Designing a minibinder against a nuclear transport factor 2 family protein

The binder covers a surface built from several strands, a helix and adjoining loops, where aromatic side chains lie among polar and charged ones. The target is a nuclear transport factor 2 family protein from Hanstruepera, possibly just one domain of it. All structures here are computed models, and the binding outcomes are predictions drawn from them.

Target sequence: MTRILLLVAIIISSTAIGQTDETKNVQAAIDTFFEGFHKGDTVLMKTVMMGKFPTQSTYRNKEGKDIIQTGDSNDLLQAIAKRTADQKWDERLLDYVIKVDGNMASAWTPYEFWFNGNFSHCGVNSFQLFHDNGQWKIVYLIDSRRRSDCEANKG

Starting binder, 82 residues: GDEEEEAEELYRAALDILDTYPGSFPFPAEIGILTVADRLAKNGGNVSLEDVKELLKEYANLDEEEAEKVAKALMKAREELQ

This is the structural model for those sequences.
Amino acid sequence: MTRILLLVAIIISSTAIGQTDETKNVQAAIDTFFEGFHKGDTVLMKTVMMGKFPTQSTYRNKEGKDIIQTGDSNDLLQAIAKRTADQKWDERLLDYVIKVDGNMASAWTPYEFWFNGNFSHCGVNSFQLFHDNGQWKIVYLIDSRRRSDCEANKG
Amino acid sequence: GDEEEEAEELYRAALDILDTYPGSFPFPAEIGILTVADRLAKNGGNVSLEDVKELLKEYANLDEEEAEKVAKALMKAREELQ
């Protein structure tokens, strides 16, 4: 009796540990996406992408107008496929805030983008993901971009 | 030196073009434009407007009209630094 109850408690504890693994699995999908981005490896990137999906970027221009740009993931993949060895793309993720609800997740990743050692911009990536047969895949990406009020250039 | 300062200023000019262009550039095109600016800054020789346009079409997937506008802005910025 007592030994059987201990085994049941251990099983319950094992199921609780499983819930935190999906947050780590979503983070791993984002890390795989940026590994491919940094290396120019579009095959690797596609392993965590749900086909072609919309991409958007927002910023405020010099005239103070709020701008939204819309493209798709194929445009990004084509640019990355053209990357040469002398182009060092360095997206630095400063944090991850990840929410998981069943087969859907969102990830909020503050970032800095550096190109060949020069600061370009900062902002936040907002990823939406779907759990496709055991694999988290990106289905939407929107980011914000700014060149001021960034950690890299606060003075 | 002066060459490093010129490269940094041309990079900033490329950022300014991206911020003030009346259309919009998706992120892949932005990266392509920065790539061309970096190569233009590192190339101390004579580079024609047509050479810069062709690089912009290749690296940023710009069409002819977009490539010409951006190329003219980059070449103007480089000339003003000299």

Each trial alters the current lead, initially the starting binder. Changed residues always belong to the binder, and the partners they touch belong to the target.

1. P26S changes a loop proline grazing target Q69, R39S a helix 2 arginine salt-bridged to D86, and N61K a loop asparagine hydrogen-bonded to K82. Together they leave the predicted hold on the target about as it was, and the lead stays. Both polar links disappear, suggesting neither is essential here.

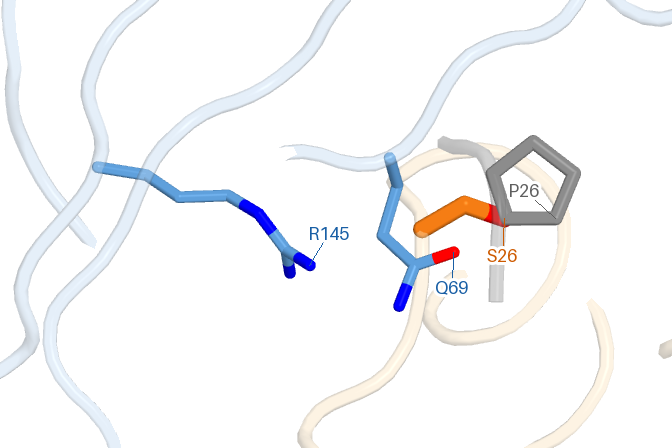
P26S beside target Q69 and R145, with the old side chain gray, the new one orange and target residues blue. Each close-up shows one of several predicted models, with close polar atoms joined by dashes; a bond that most other predictions lack is treated as absent in the text.

2. D19E lengthens a helix 1 aspartate paired with target R147. In helix 2, F27Y alters a ring against F37, L76 and F113, and L34I a leucine against F115. Next to the current lead, this variant is predicted to bind worse and is dropped. It has no reliably modelled pose, so contacts cannot explain why.

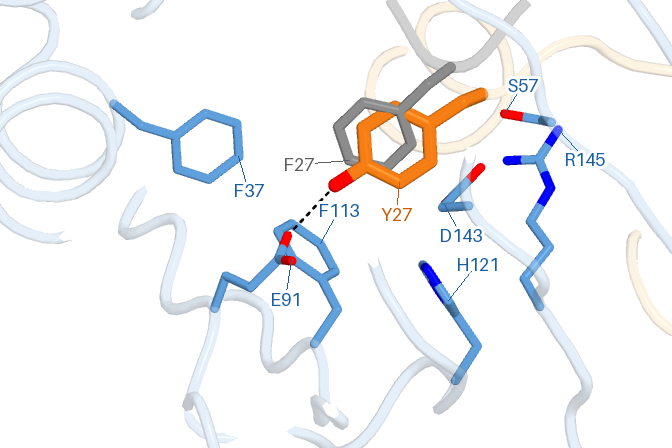
F27Y with target F37, F113, H121 and R145.

3. Y11F removes the hydroxyl from a helix 1 ring resting on target N118, while Y59W enlarges a helix 3 ring skimming K82, T84 and Q87. The pair is a predicted gain for binding and becomes the lead. F11 now contacts F115, N118, F119 and S120, whereas W59 still only skims its neighbors. A less polar ring plausibly suits this aromatic patch, though neither change is tested alone.

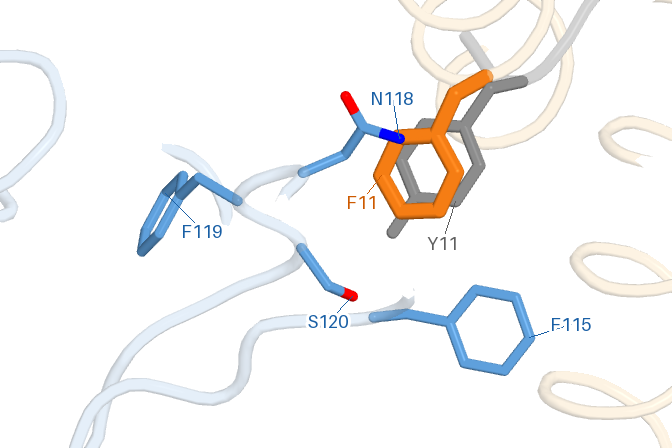
Y11F with target F115, N118, F119 and S120.

4. S24E replaces a loop serine hydrogen-bonded to target Y59, F27G removes the ring against F37, L76, W89 and F113, and D63N alters a loop residue with no lasting contact. With these changes, modelled binding appears diminished, and the lead stays. E24 and G27 merely brush Q69, and binder I31 loses target F115, so the cost may be spread across several positions.

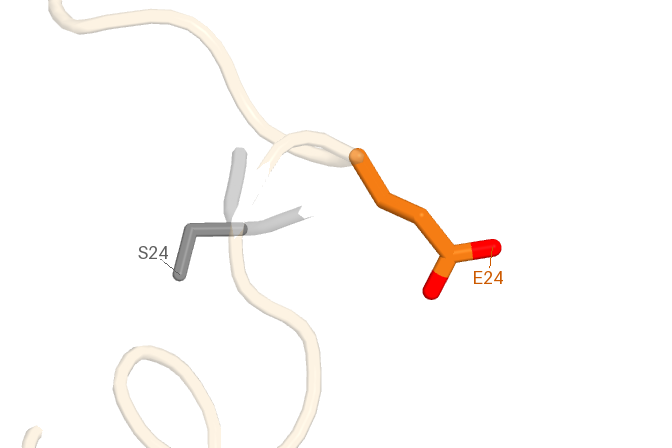
S24E, with the old binder laid onto the new pose and no target residue near enough to draw.

5. E58Y replaces a helix 3 glutamate whose backbone hydrogen-bonds to target K82. Predicted binding improves, and the change is kept. Y58 retains that bond and adds packing against K82, while binder W59 settles onto Q87. An aromatic ring probably makes a good partner for lysine's long aliphatic stem.

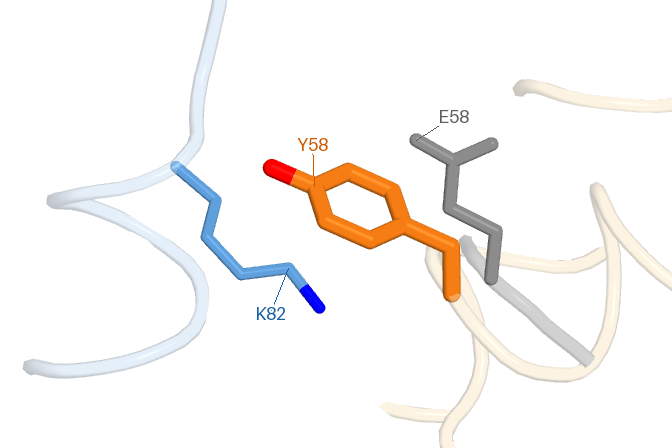
E58Y beside target K82.

6. P22D, P26S and P28L replace a loop proline without stable contacts, another grazing target Q69, and one in helix 2 against D75 and A79. This binder is a stronger predicted hit and takes over as lead. L28 additionally reaches L76 and W89, and the backbones of binder S26 and F25 hydrogen-bond to Q69 and R145, respectively. Fuller hydrophobic packing and a freer loop may outweigh the polar links lost at target K62.

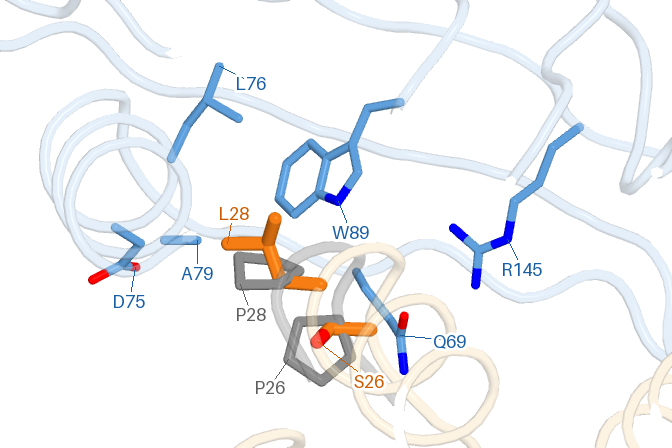
P28L and P26S with target Q69, L76, A79 and W89.

7. F27G, now alone, strips away the ring lying against target F113 and H121. It leaves the computed grip essentially unchanged and is not adopted. Glycine only grazes Q69 and R145, so in this lead the ring seems to contribute less than its contacts imply.

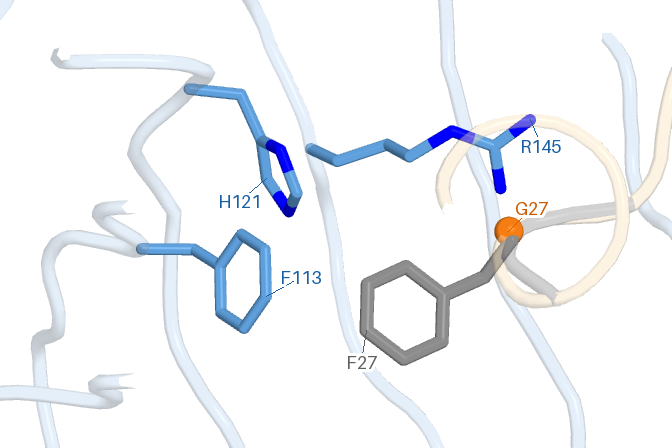
F27G with target F113, H121 and R145.

8. F11K replaces the ring on the target's F115 patch, and F25Y alters the loop residue whose backbone bonds to R145. T35S and D38Y change helix 2 residues hydrogen-bonded to Q87 and N116. Against the current lead, predicted binding is far worse, and the variant is discarded. Of the patch, K11 retains only N118. S35 keeps its hydrogen bond, but Y25 and Y38 lose theirs. Lost aromatic packing is one likely cause among several.

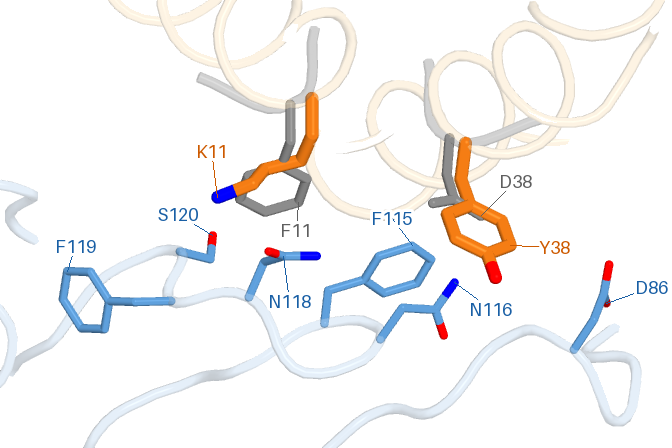
F11K and D38Y with target D86, F115, N116 and F119.

9. F11N makes the same helix 1 position small and polar, and D19K reverses the charge paired with target R147. The combination is a large predicted loss and is rejected. N11 packs only on N118, and K19 lies against R147 without a salt bridge. Both reduced packing and charge repulsion could contribute.

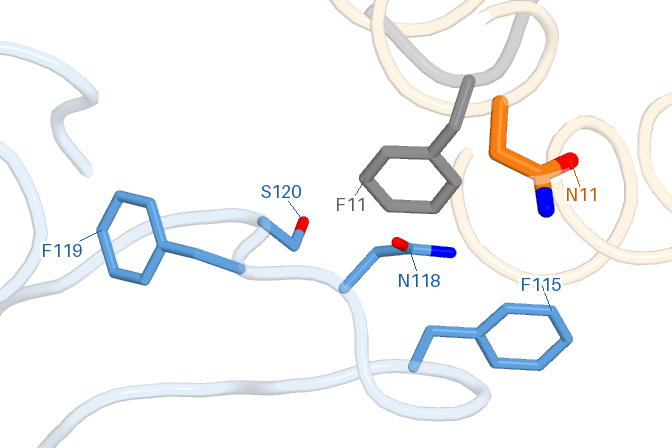
F11N with target F115, N118, F119 and S120.

10. D19F replaces that aspartate with a ring, while I31L reshapes a helix 2 side chain against target W89, F113 and F115. In their presence, computed binding appears greatly diminished, and the lead stands. F19 packs on R145 and R147, but L31 misses F115, and binder D19's and E30's salt bridges to R147 are gone. A new one from binder D16 apparently cannot compensate.

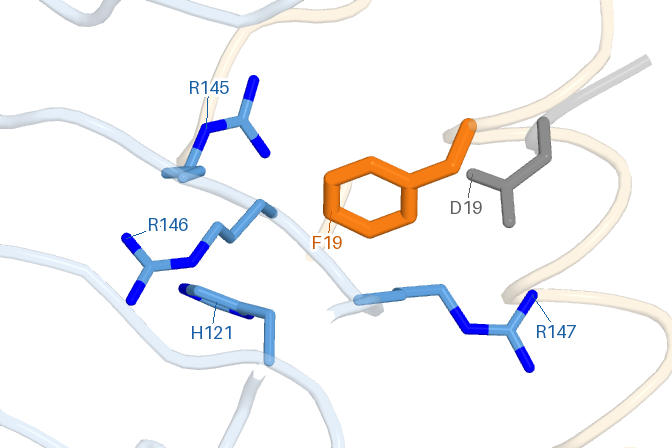
D19F with target H121, R145, R146 and R147.

11. E8P puts proline into helix 1 where glutamate grazes target N118, and F11D replaces the ring on the F115 patch. S26E alters the serine bonded to Q69, and L28V shortens the leucine reaching L76 and W89. Predicted binding falls sharply, and nothing is kept. The pose shifts, with D11 and V28 scarcely in contact. Lost hydrophobic packing and a disturbed helix may both matter.

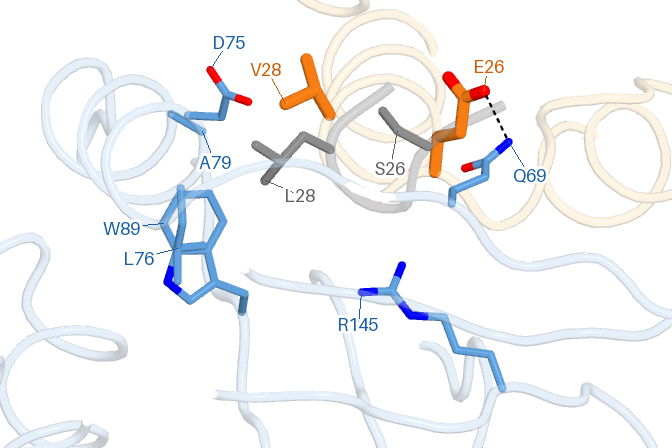
L28V and S26E with target Q69, L76, A79 and W89.

12. L15S replaces a helix 1 leucine against target S120 and R147, and D38E lengthens the aspartate bonded to N116. This binder is a much weaker predicted hit and is set aside. S15 has no lasting partner and E38 loses the hydrogen bond, suggesting that side-chain reach matters at one or both sites.

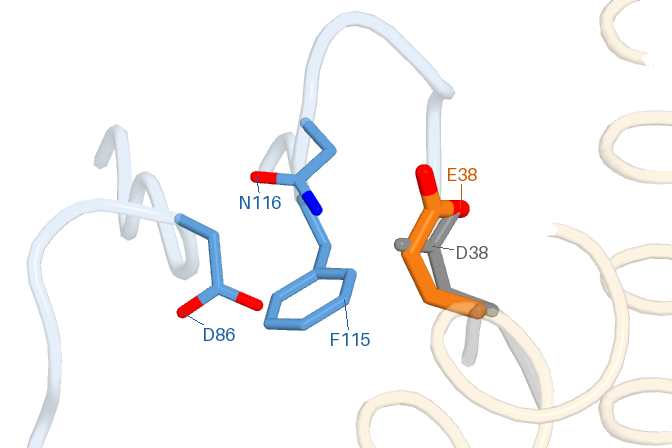
D38E with target D86, F115 and N116.

13. L28N replaces the leucine on target D75, L76, A79 and W89, and T35N the threonine bonded to Q87. They loosen the predicted hold, so the lead stays. N28 hydrogen-bonds to the D75 backbone but gives up L76 and W89, while N35 touches Q87 without bonding. The new polar link seems a poor exchange for hydrophobic contact.

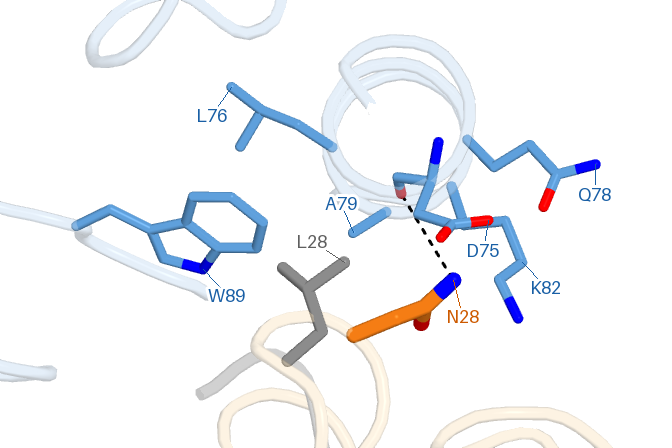
L28N with target D75, L76, A79 and W89.

14. D19K again reverses the charge facing target R147, now with I31Q in place of the isoleucine on W89, F113 and F115. Next to the current lead, the variant is expected to bind far worse and is dropped. K19 leaves R147, and Q31, like leucine earlier, misses F115. Each defect is a plausible cause.

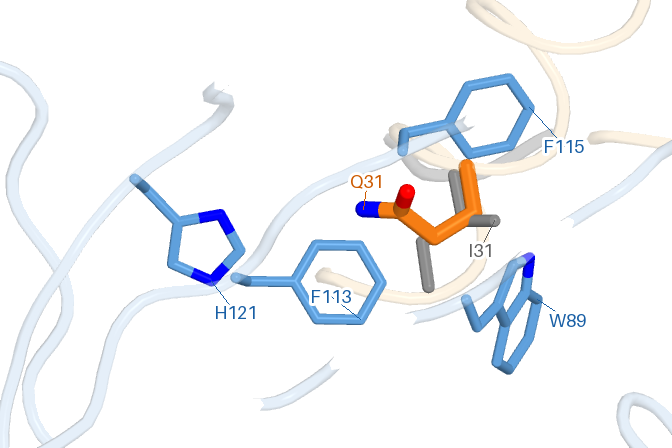
I31Q with target W89, F113, F115 and H121.

15. L18I and T20N alter helix 1 residues against target R147 and K62, respectively. S24N replaces the loop serine now bonded to Q69, and V47I a loop valine without stable contacts. The set is a predicted gain and becomes the lead. N24 hydrogen-bonds to target Y59 and packs on it and I67, while I18, N20 and binder L15 lose packing. The amide's added contacts may explain the gain, but S24N is not isolated.

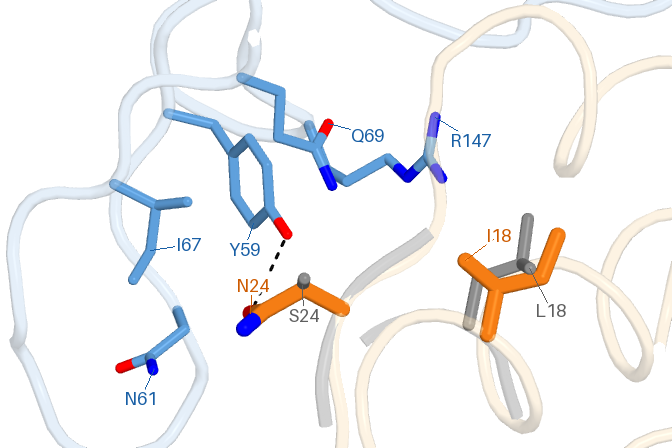
S24N and L18I with target Y59, I67, Q69 and R147.

16. F27H puts a polar ring where phenylalanine meets target F113 and H121. Modelled binding appears unaffected, and the lead stays. H27 hydrogen-bonds to H121 and D143 but leaves F113. As with glycine in trial 7, different contacts here make little net difference.

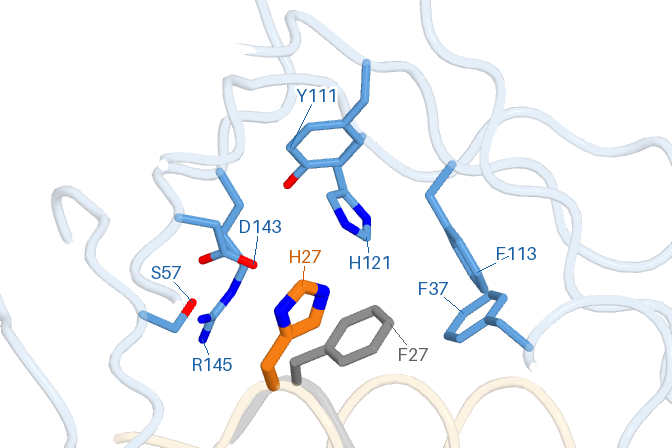
F27H with target F113, H121, D143 and R145.

17. F25L alters the loop residue whose backbone bonds to target Q69 and R145, and L34F enlarges the leucine on F115. Predicted binding is about unchanged, and neither is adopted. L25 keeps only the R145 bond, while F34 adds S120. Small gains and losses perhaps cancel.

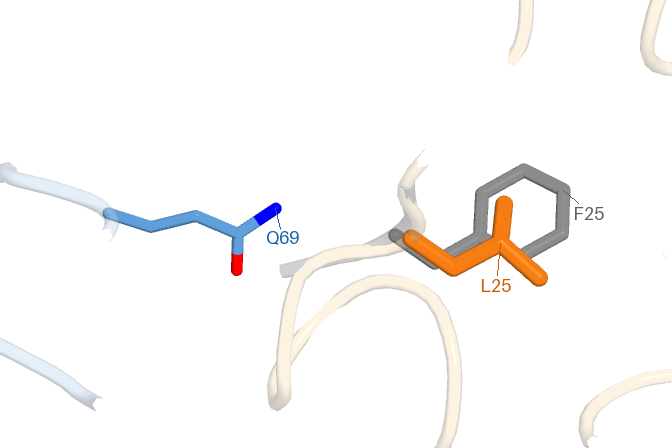
F25L beside target Q69.

18. L15H replaces a leucine now just brushing target F119, S120 and R147. D19E lengthens R147's partner, and Y21V shrinks a loop residue grazing K62. This binder is a weaker predicted hit and is not kept. H15 hydrogen-bonds to S120 and R147, and E19 retains the salt bridge, though not the packing. The contacts do not clearly explain the decline.

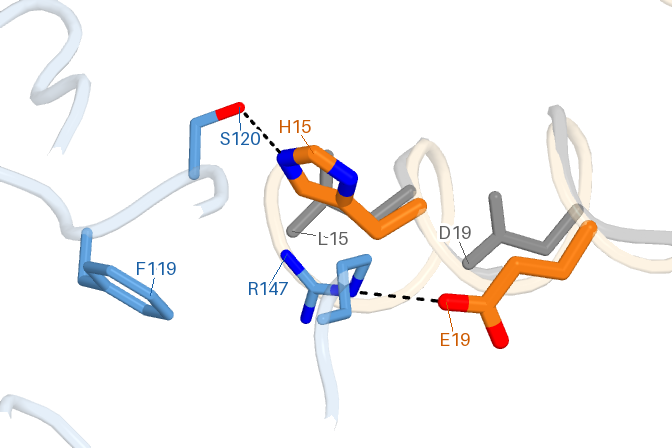
L15H and D19E with target F119, S120 and R147.

The best design comes from trial 15 and carries Y11F, L18I, T20N, P22D, S24N, P26S, P28L, V47I, E58Y and Y59W. It is predicted to bind far better than the start, with a confidently modelled interface.

Final binder: GDEEEEAEELFRAALDIIDNYDGNFSFLAEIGILTVADRLAKNGGNISLEDVKELLKYWANLDEEEAEKVAKALMKAREELQ

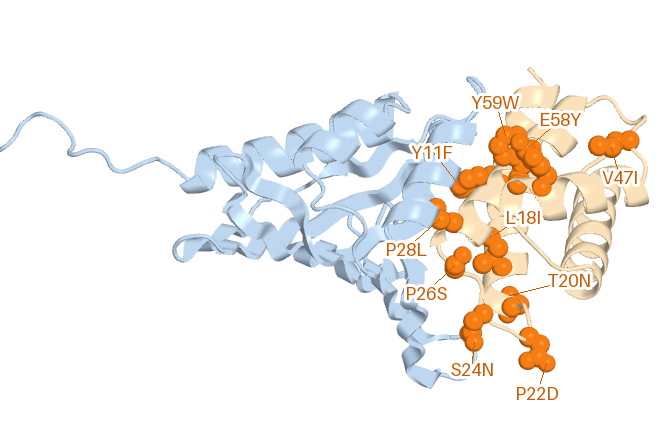
The final complex, with the target pale blue, the binder pale orange and side chains that differ from the start as orange spheres.

The predictions favor hydrophobic contact at the core: binder F11 on target F115 and F119, L28 on L76 and W89, and I31 across W89, F113 and F115. They also favor an aromatic ring at binder position 58 against target K82, the only gain traced to a single change. Binder position 27 tolerates glycine or histidine in later leads.

Around that core, the models favor acidic binder D19 and E30 facing the target's R145 and R147 patch, with hydrogen bonds from binder N24, T35 and D38 to target Y59, Q87 and N116. They argue against polar residues at binder positions 11, 28 and 31, a shorter side chain at 28, and any tested replacement of L15, D19, T35 or D38, although each warning rests on changes made in combination.